Ranked nanobody variants against holo-[acyl-carrier-protein] synthase

The target was holo-[acyl-carrier-protein] synthase from a Syntrophobacteraceae bacterium.

Target sequence: MIRIFQGIDLVNVDKLQRVIARHSAFVEDIYTPRERKYCMAHSSPHRHLAGRFAVKEACLKALGQGISSSGIGRVLTDIEVLSKPHGPPELILHGWAAALGKRKHIVQRTVSISHSGDYAVAMVVLVGMDPFHVSSEGF

Starting nanobody, numbered sequentially along the chain: QVQLVESGGGLVQPGGRLRLSCAASGFTSYIVLMQWYRQSPGTERELVAAILPFKGLTDYGDSVKGRFTISRDNAKTTVYLEMNSLKPEDTATYYCSAYASGKRYWGRGTQVTVSS

Predicted structure:
Amino acid sequence: MIRIFQGIDLVNVDKLQRVIARHSAFVEDIYTPRERKYCMAHSSPHRHLAGRFAVKEACLKALGQGISSSGIGRVLTDIEVLSKPHGPPELILHGWAAALGKRKHIVQRTVSISHSGDYAVAMVVLVGMDPFHVSSEGF
Amino acid sequence: QVQLVESGGGLVQPGGRLRLSCAASGFTSYIVLMQWYRQSPGTERELVAAILPFKGLTDYGDSVKGRFTISRDNAKTTVYLEMNSLKPEDTATYYCSAYASGKRYWGRGTQVTVSS
């Protein structure tokens, strides 16, 4: 049986820019090195950073559960947005997020990012499949 | 210097209410995540509630969902835990935690005891 998990989130670009300007470590706490390299290669890095932040928050909503009880320090870097030269971005889950995705039997992850006015918006859709049974038990 | 100070713990009867506070001070980095944990003697530390201060996104442990509410005061970097409909199994030391600049910080804890 297919299960759908989804989340949507909006991020104010100027608000994010102000936080980053005041707190130099913020970017390292939220974004992976690959995400930072990609975003900073653009003429409007804060729009791209805001889009990825929105993906991370939307993914937390889609997972439907809280942050792992293991007390991890890398909550949002475990939700990574990988950009490709052509085509849509890819959502990569690491650490606690990967473990939770496995428990929910997530087999497909999709993400869409858009910008309008002062905001970035992201939608995350995760597709889960019911656990398999061994065929000999299928009678 | 960095400090997290919990307050508001105490003794309360079943069905009662408490409000815990966690005051953060001395942080020069943005606090990305704040959490409440609890621990009873002989058990592992359990996540109770979490908040991402940027937009105030919250989450809860299953055992407290619907009874506890985490919130924050944006101006003072203070986080609250409103605890309603308290049960004897909520008896624990409650710890505040903050994640900033690649590190996790802990408060010293405040005791909550739910007993008749």
């Amino acid at each position: 049986m297919i299960r759908i998990f989804q989340g949507i989130d909006l991020v104010n670009v100027d608000k994010l820019q102000r936080v980053i300007a005041r707190h130099s470590a913020f970017v390292e706490d939220i974004y992976t090195p690959r995400e930072r390299k990609y975003c900073m290669a653009h003429s409007s890095p804060h729009r791209h950073l805001a889009g990825r932040f929105a993906v991370k928050e939307a993914c937390l909503k889609a997972l439907g559960q809280g942050i792992s009880s293991s007390g991890i320090g890398r909550v949002l870097t475990d939700i990574e947005v990988l950009s490709k030269p052509h085509g849509p971005p890819e959502l990569i889950l690491h650490g606690w997020a990967a473990a939770l995705g496995k428990r929910k039997h997530i087999v497909q992850r999709t993400v869409s990012i858009s910008h309008s006015g002062d905001y970035a918006v992201a939608m995350v859709v995760l597709v889960g499949m019911d656990p398999f049974h061994v065929s000999s038990e299928g009678f | 210097q960095v400090q997290l100070v919990e307050s508001g713990g105490g003794l309360v009867q079943p069905g009662g209410r408490l409000r815990l506070s966690c005051a953060a001070s001395g942080f020069t980095s943005y606090i990305v995540l704040m959490q409440w944990y609890r621990q009873s003697p002989g058990t592992e530390r359990e996540l109770v509630a979490a908040i991402l201060p940027f937009k105030g996104l919250t989450d809860y442990g299953d055992s407290v969902k619907g009874r506890f509410t985490i919130s924050r005061d944006n101006a003072k970097t203070t986080v609250y835990l409103e605890m309603n409909s308290l049960k004897p199994e909520d008896t624990a030391t409650y710890y505040c935690s903050a994640y900033a600049s690649g590190k996790r910080y802990w408060g010293r804890g405040t005791q909550v005891t739910v007993s008749s």

All structures and binding outcomes here were computed, and none was tested experimentally.

1. The starting nanobody, as the first template, received T28Y, Y30T and Y99F. In CDR1, T28 had grazed target H23, and Y30 had rested against target V19, H23 and F26. In CDR3, Y99 had hydrogen-bonded to the backbone of target G73. Against the template, the variant was predicted to bind far more weakly. It could not be placed reliably on the target. Losing the ring at 30 or the hydroxyl at 99 may have mattered, but their effects were not separated.

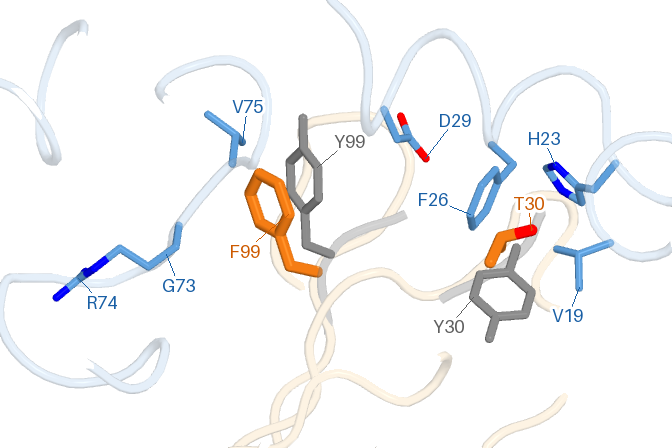
Y30T and Y99F near target V19, H23, F26 and G73, with old side chains gray, new ones orange and target residues blue. In every panel, a dashed line is a polar contact in that particular model; the description keeps to bonds found in a majority of the models.

2. Next came D59N, S101L and R104K. Binder D59 had touched target Q65 and hydrogen-bonded to the G66 backbone, the S101 backbone had bonded to target D29, and R104 had skimmed target G71 to G73. The variant showed poorer predicted binding. Its binding mode was uncertain, leaving the cause open.

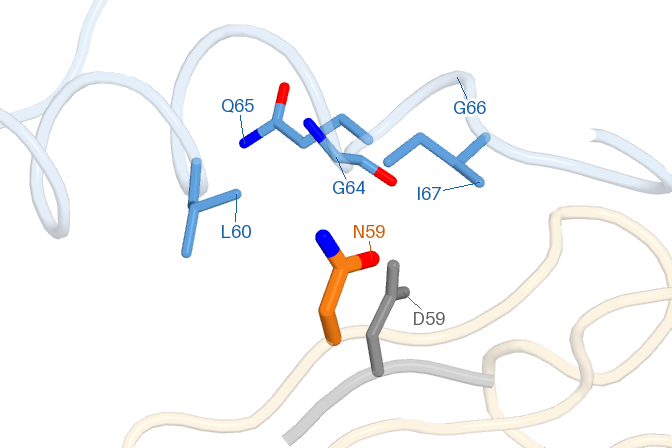
D59N beside target L60, Q65, G66 and I67.

3. This step combined F54I, Y99R and S101M. F54, in CDR2, had nestled among target V11, K15, L16, V19 and F53, while Y99 and S101 had bonded to target G73 and D29. With these substitutions, the nanobody was expected to bind worse. No dependable complex emerged, though isoleucine plausibly filled that largely hydrophobic site less well than a flat ring.

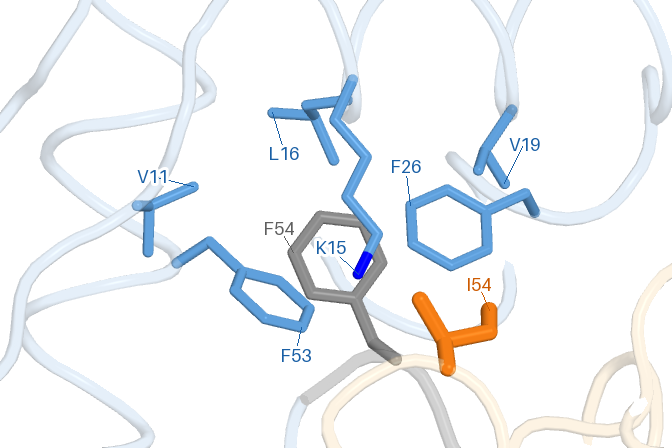
F54I overlaid on the template's pose, among target V11, K15, L16, V19 and F53.

4. Y30W, L57V and S101G went in together. Y30 had covered the target's V19, H23 and F26 patch, L57 in CDR2 had lain against the target helix at E57, L60 and K61, and S101 had bonded to target D29. Modeled recognition was much poorer than in the template. The new contacts were unresolved, but valine may have been too short to reach the helix, or tryptophan too bulky for the patch.

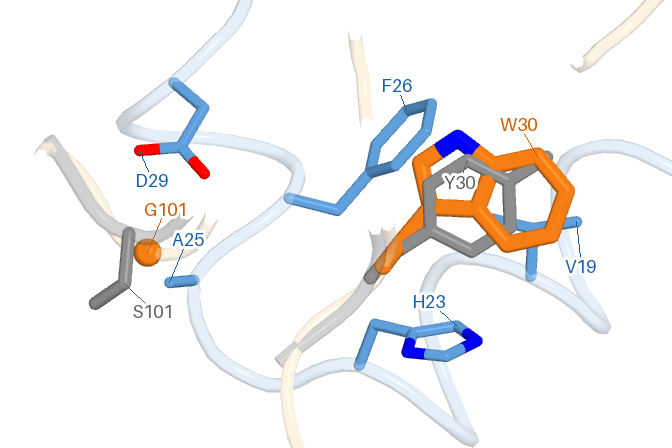
Y30W and S101G with target V19, H23, A25, F26 and D29.

5. Y30Q, D59S and R104H replaced the ring by target F26, the acid by target G66 and the arginine near target I72. Compared with the template, predicted binding was weaker. No trustworthy placement was found; glutamine may have been a poor substitute for aromatic packing.

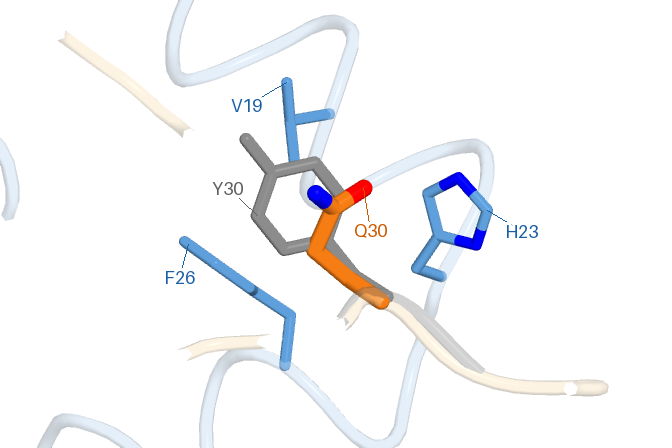
Y30Q facing target V19, H23 and F26.

6. F54W, L57G and S101D altered residues that had met target V11 and its neighbors, the target's L60 helix, and target D29, respectively. The variant showed far poorer computed binding. Without a settled structure, several causes remained plausible: crowding by tryptophan, packing lost with glycine, or repulsion between the new aspartate and target D29.

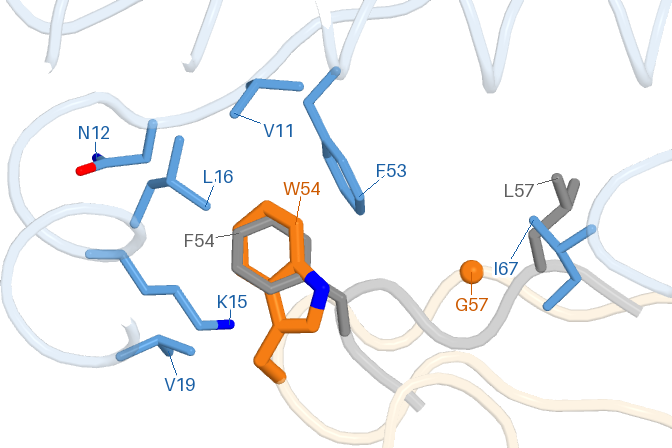
F54W and L57G with target V11, K15, L16, V19, F53 and I67.

7. The substitutions were Y30N, D59H and A100N. Y30 had leaned on the target's F26 patch, D59 had bonded to target G66, and A100 in CDR3 had brushed target D29. Given these changes, the nanobody was expected to bind much worse. Its position was unclear, though removal of the tyrosine was again a suspect.

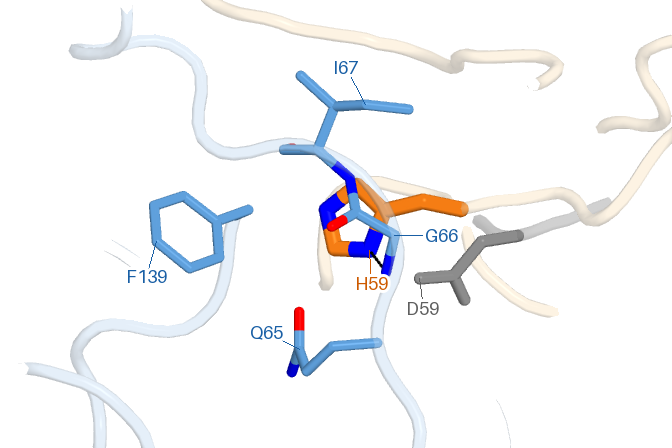
D59H near target Q65, G66, I67 and F139.

8. Y30W was combined with L52T and Y99H. The two tyrosines had contacted the target's F26 patch and G73, while L52 in CDR2 had just reached target L60. Predicted recognition fell below the template's. No reliable geometry was available, but the result suggested that other rings did not necessarily replace these tyrosines.

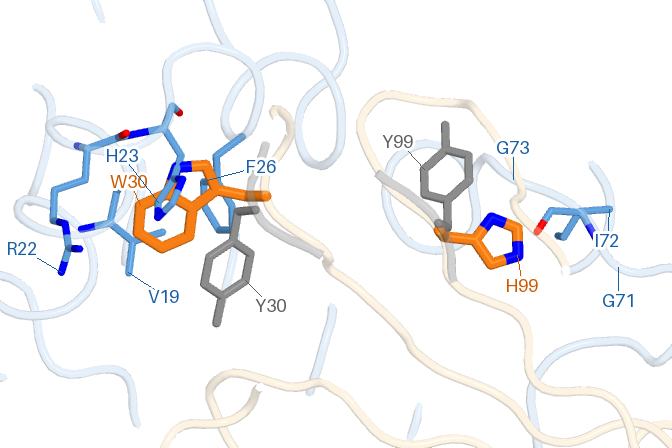
Y30W and Y99H overlaid on the template's pose, near target V19, H23, F26, I72 and G73.

9. S101R and G102R changed adjacent CDR3 residues whose backbones had hydrogen-bonded to target D29. Relative to the template, the variant was modeled as a weaker binder. It had no well-defined placement. Although arginine can pair with aspartate, replacing glycine may have disturbed the loop shape behind those backbone bonds.

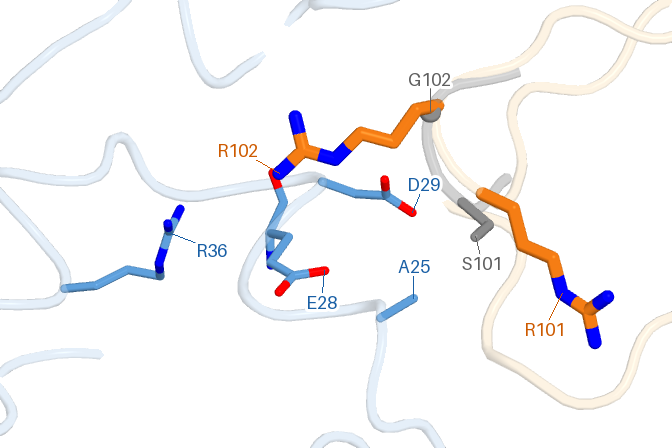
S101R and G102R overlaid on the template's pose, by target A25, E28, D29 and R36.

10. This step paired K55S with R104E. K55, in CDR2, had formed a salt bridge with target D9 and both touched and hydrogen-bonded to target L10; R104 had skimmed target G71 to G73. The variant showed much better predicted binding and became the template. S55 hydrogen-bonded to target E57, E104 grazed target I72, and binder D59 gained packing and a hydrogen bond with target S68. A short polar residue may have fitted better at 55, or reduced positive charge may have helped, but neither substitution was tested alone.

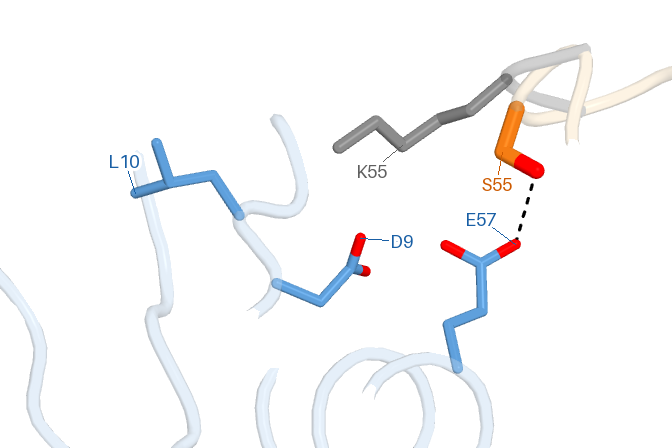
K55S with target D9, L10 and E57.

11. S29D changed a CDR1 serine that had lightly touched target H23 and A25. With it, the nanobody was expected to bind better, and it was carried forward. Binder D29 kept the same faint contacts, so these did not explain the gain. Longer-range electrostatics or an effect on loop shape was possible.

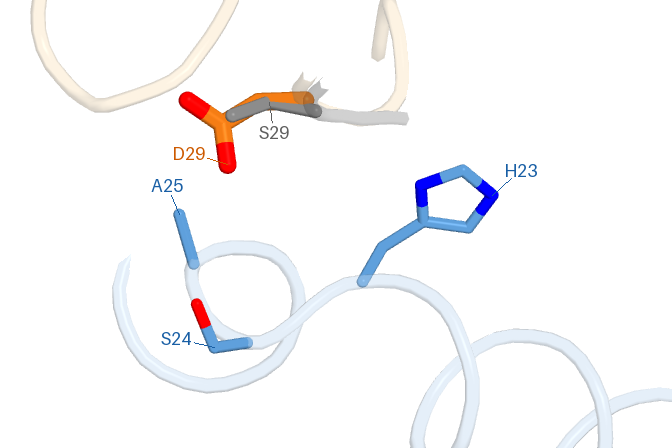
S29D beside target H23, S24 and A25.

12. F54Y added a hydroxyl to the ring seated among target V11, K15, L16, V19 and F53. Computed recognition was far poorer than in the template. No convincing complex formed, and here one substitution was responsible. The site probably lacked either room or a hydrogen-bond partner for the hydroxyl.

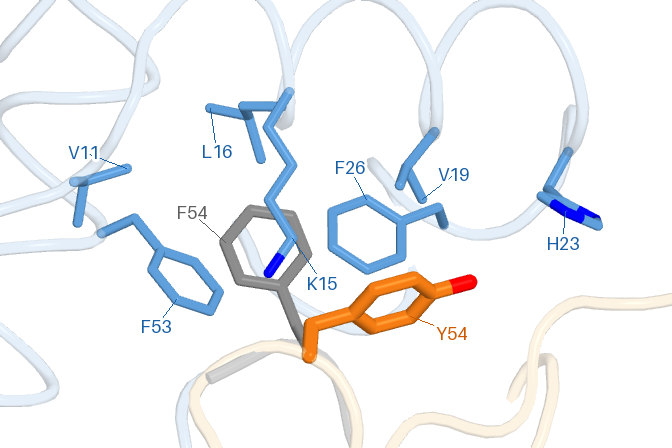
F54Y overlaid on the template's pose, among target V11, K15, L16, V19 and F53.

13. D29S and Y99K came together. Binder D29 had brushed target H23 and A25, and Y99 had rested on target D29 and G73. Against the template, the variant was predicted to bind more weakly. S29 retained the light contacts, while K99 touched target G73 and bonded to its backbone but lacked the packing on target D29. Reversing step 11 could have accounted for the decline, so the lysine's share was unclear.

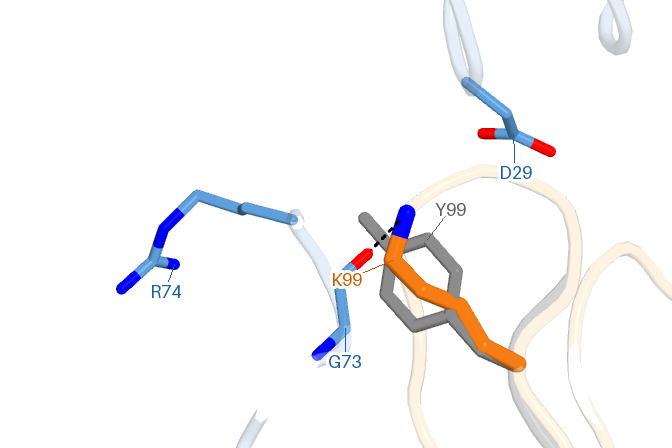
Y99K near target D29, G73 and R74.

14. D29V put a branched, nonpolar side chain where the binder's aspartate had grazed target H23 and A25. The variant showed much poorer modeled binding. V29 made no lasting contact, and the nanobody shifted. Y30 lost target H23 and F26, which binder I31 took up, and binder L47 met target I67. Valine may have reshaped CDR1 and displaced the tyrosine.

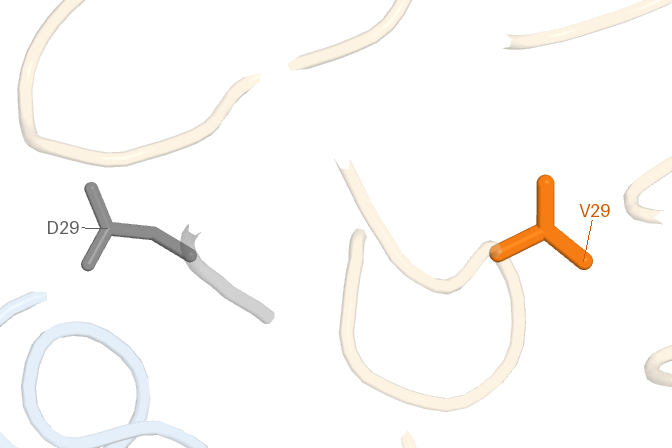
D29V with the old binder overlaid on the new pose, and no target residue near enough to draw.

15. The substitutions were V32H, D59T and A100R. V32, in CDR1, had sat against target F26, D29 and I30, D59 had packed and hydrogen-bonded along target Q65 to S68, and A100 had brushed target D29. So modified, the nanobody was expected to bind far worse. Its placement was unreliable; histidine and arginine may have crowded the target helix where small residues had fitted.

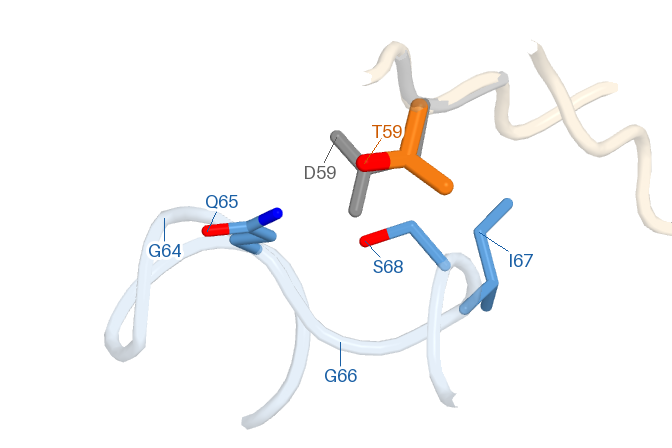
D59T overlaid on the template's pose, along target G64 to S68.

16. T28I accompanied Y30F. T28 had just reached target H23, while Y30 had covered target V19, H23 and F26 and bonded to H23 through its own backbone. Predicted recognition fell far below the template's. With no clear structure, either the missing hydroxyl or an effect of isoleucine on CDR1 could have been responsible.

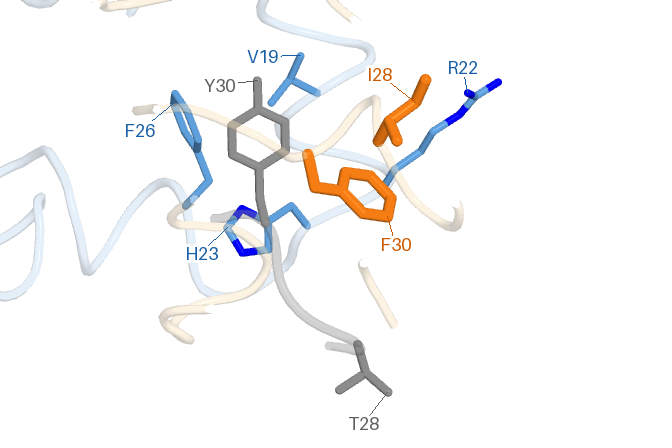
Y30F and T28I near target V19, R22, H23 and F26.

17. This step combined D59V, S101H and E104H. D59 had hydrogen-bonded to target G66, I67 and S68, the S101 backbone had bonded to target D29, and E104 had grazed target I72. The variant was predicted to bind more tightly than the template and replaced it. V59 lay against target I67, H101 kept the backbone bond and added contact with target A25, and H104 met target G73. Binder L47 gained target I67 as A50 and L52 lost it, and L52 reached target L76. Nonpolar packing may have compensated for the lost hydrogen bonds, though no single substitution could be credited.

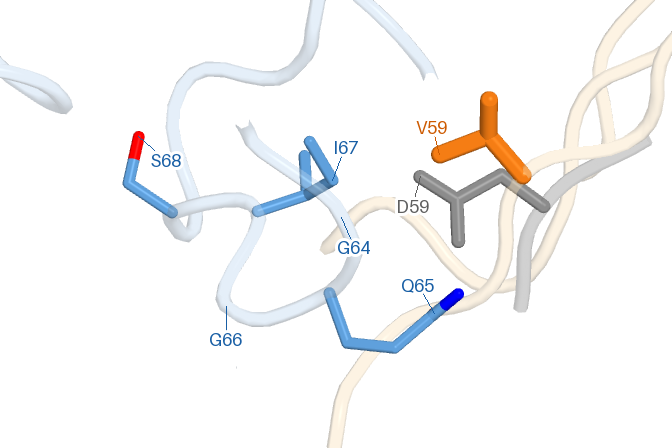
D59V beside target Q65, G66, I67 and S68.

The step 17 variant ranked best overall, with predicted binding far above the start and a confidently modeled interface. It carried S29D, K55S, D59V, S101H and R104H.

Final sequence: QVQLVESGGGLVQPGGRLRLSCAASGFTDYIVLMQWYRQSPGTERELVAAILPFSGLTVYGDSVKGRFTISRDNAKTTVYLEMNSLKPEDTATYYCSAYAHGKHYWGRGTQVTVSS

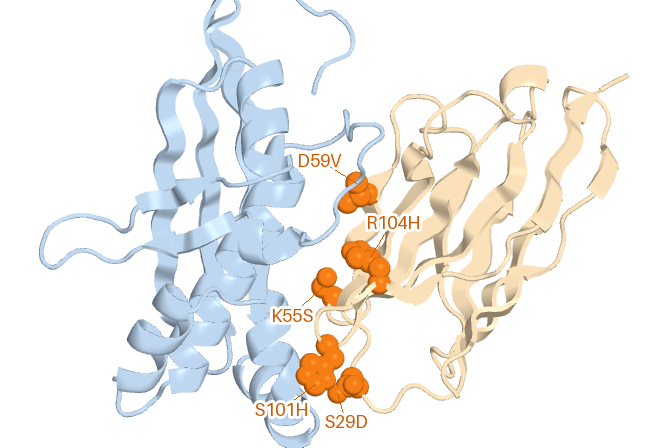
The final complex, with the target pale blue, the binder pale orange and side chains differing from the start as orange spheres.

For this target, the predictions favored phenylalanine at binder position 54, in the site formed by target V11, K15, L16, V19 and F53. They also favored keeping Y30 against target V19, H23 and F26, compact V32 beside it, L57 on the target's L60 helix, and Y99 and G102 by target D29, although those positions changed only in combinations. Binder position 29 did best with aspartate, then serine, then valine. The preferred combinations also put a small polar residue at 55 near target E57, valine at 59 against target I67, and histidines at 101 and 104, while preserving the CDR3 backbone bonds to target D29. Neither the K55 salt bridge nor the D59 hydrogen bonds was indispensable in the models. The clearest things to avoid were a ring hydroxyl at 54 and valine at 29, with less direct evidence against replacing Y30, shortening L57 or adding bulk at 32, 100 and 102.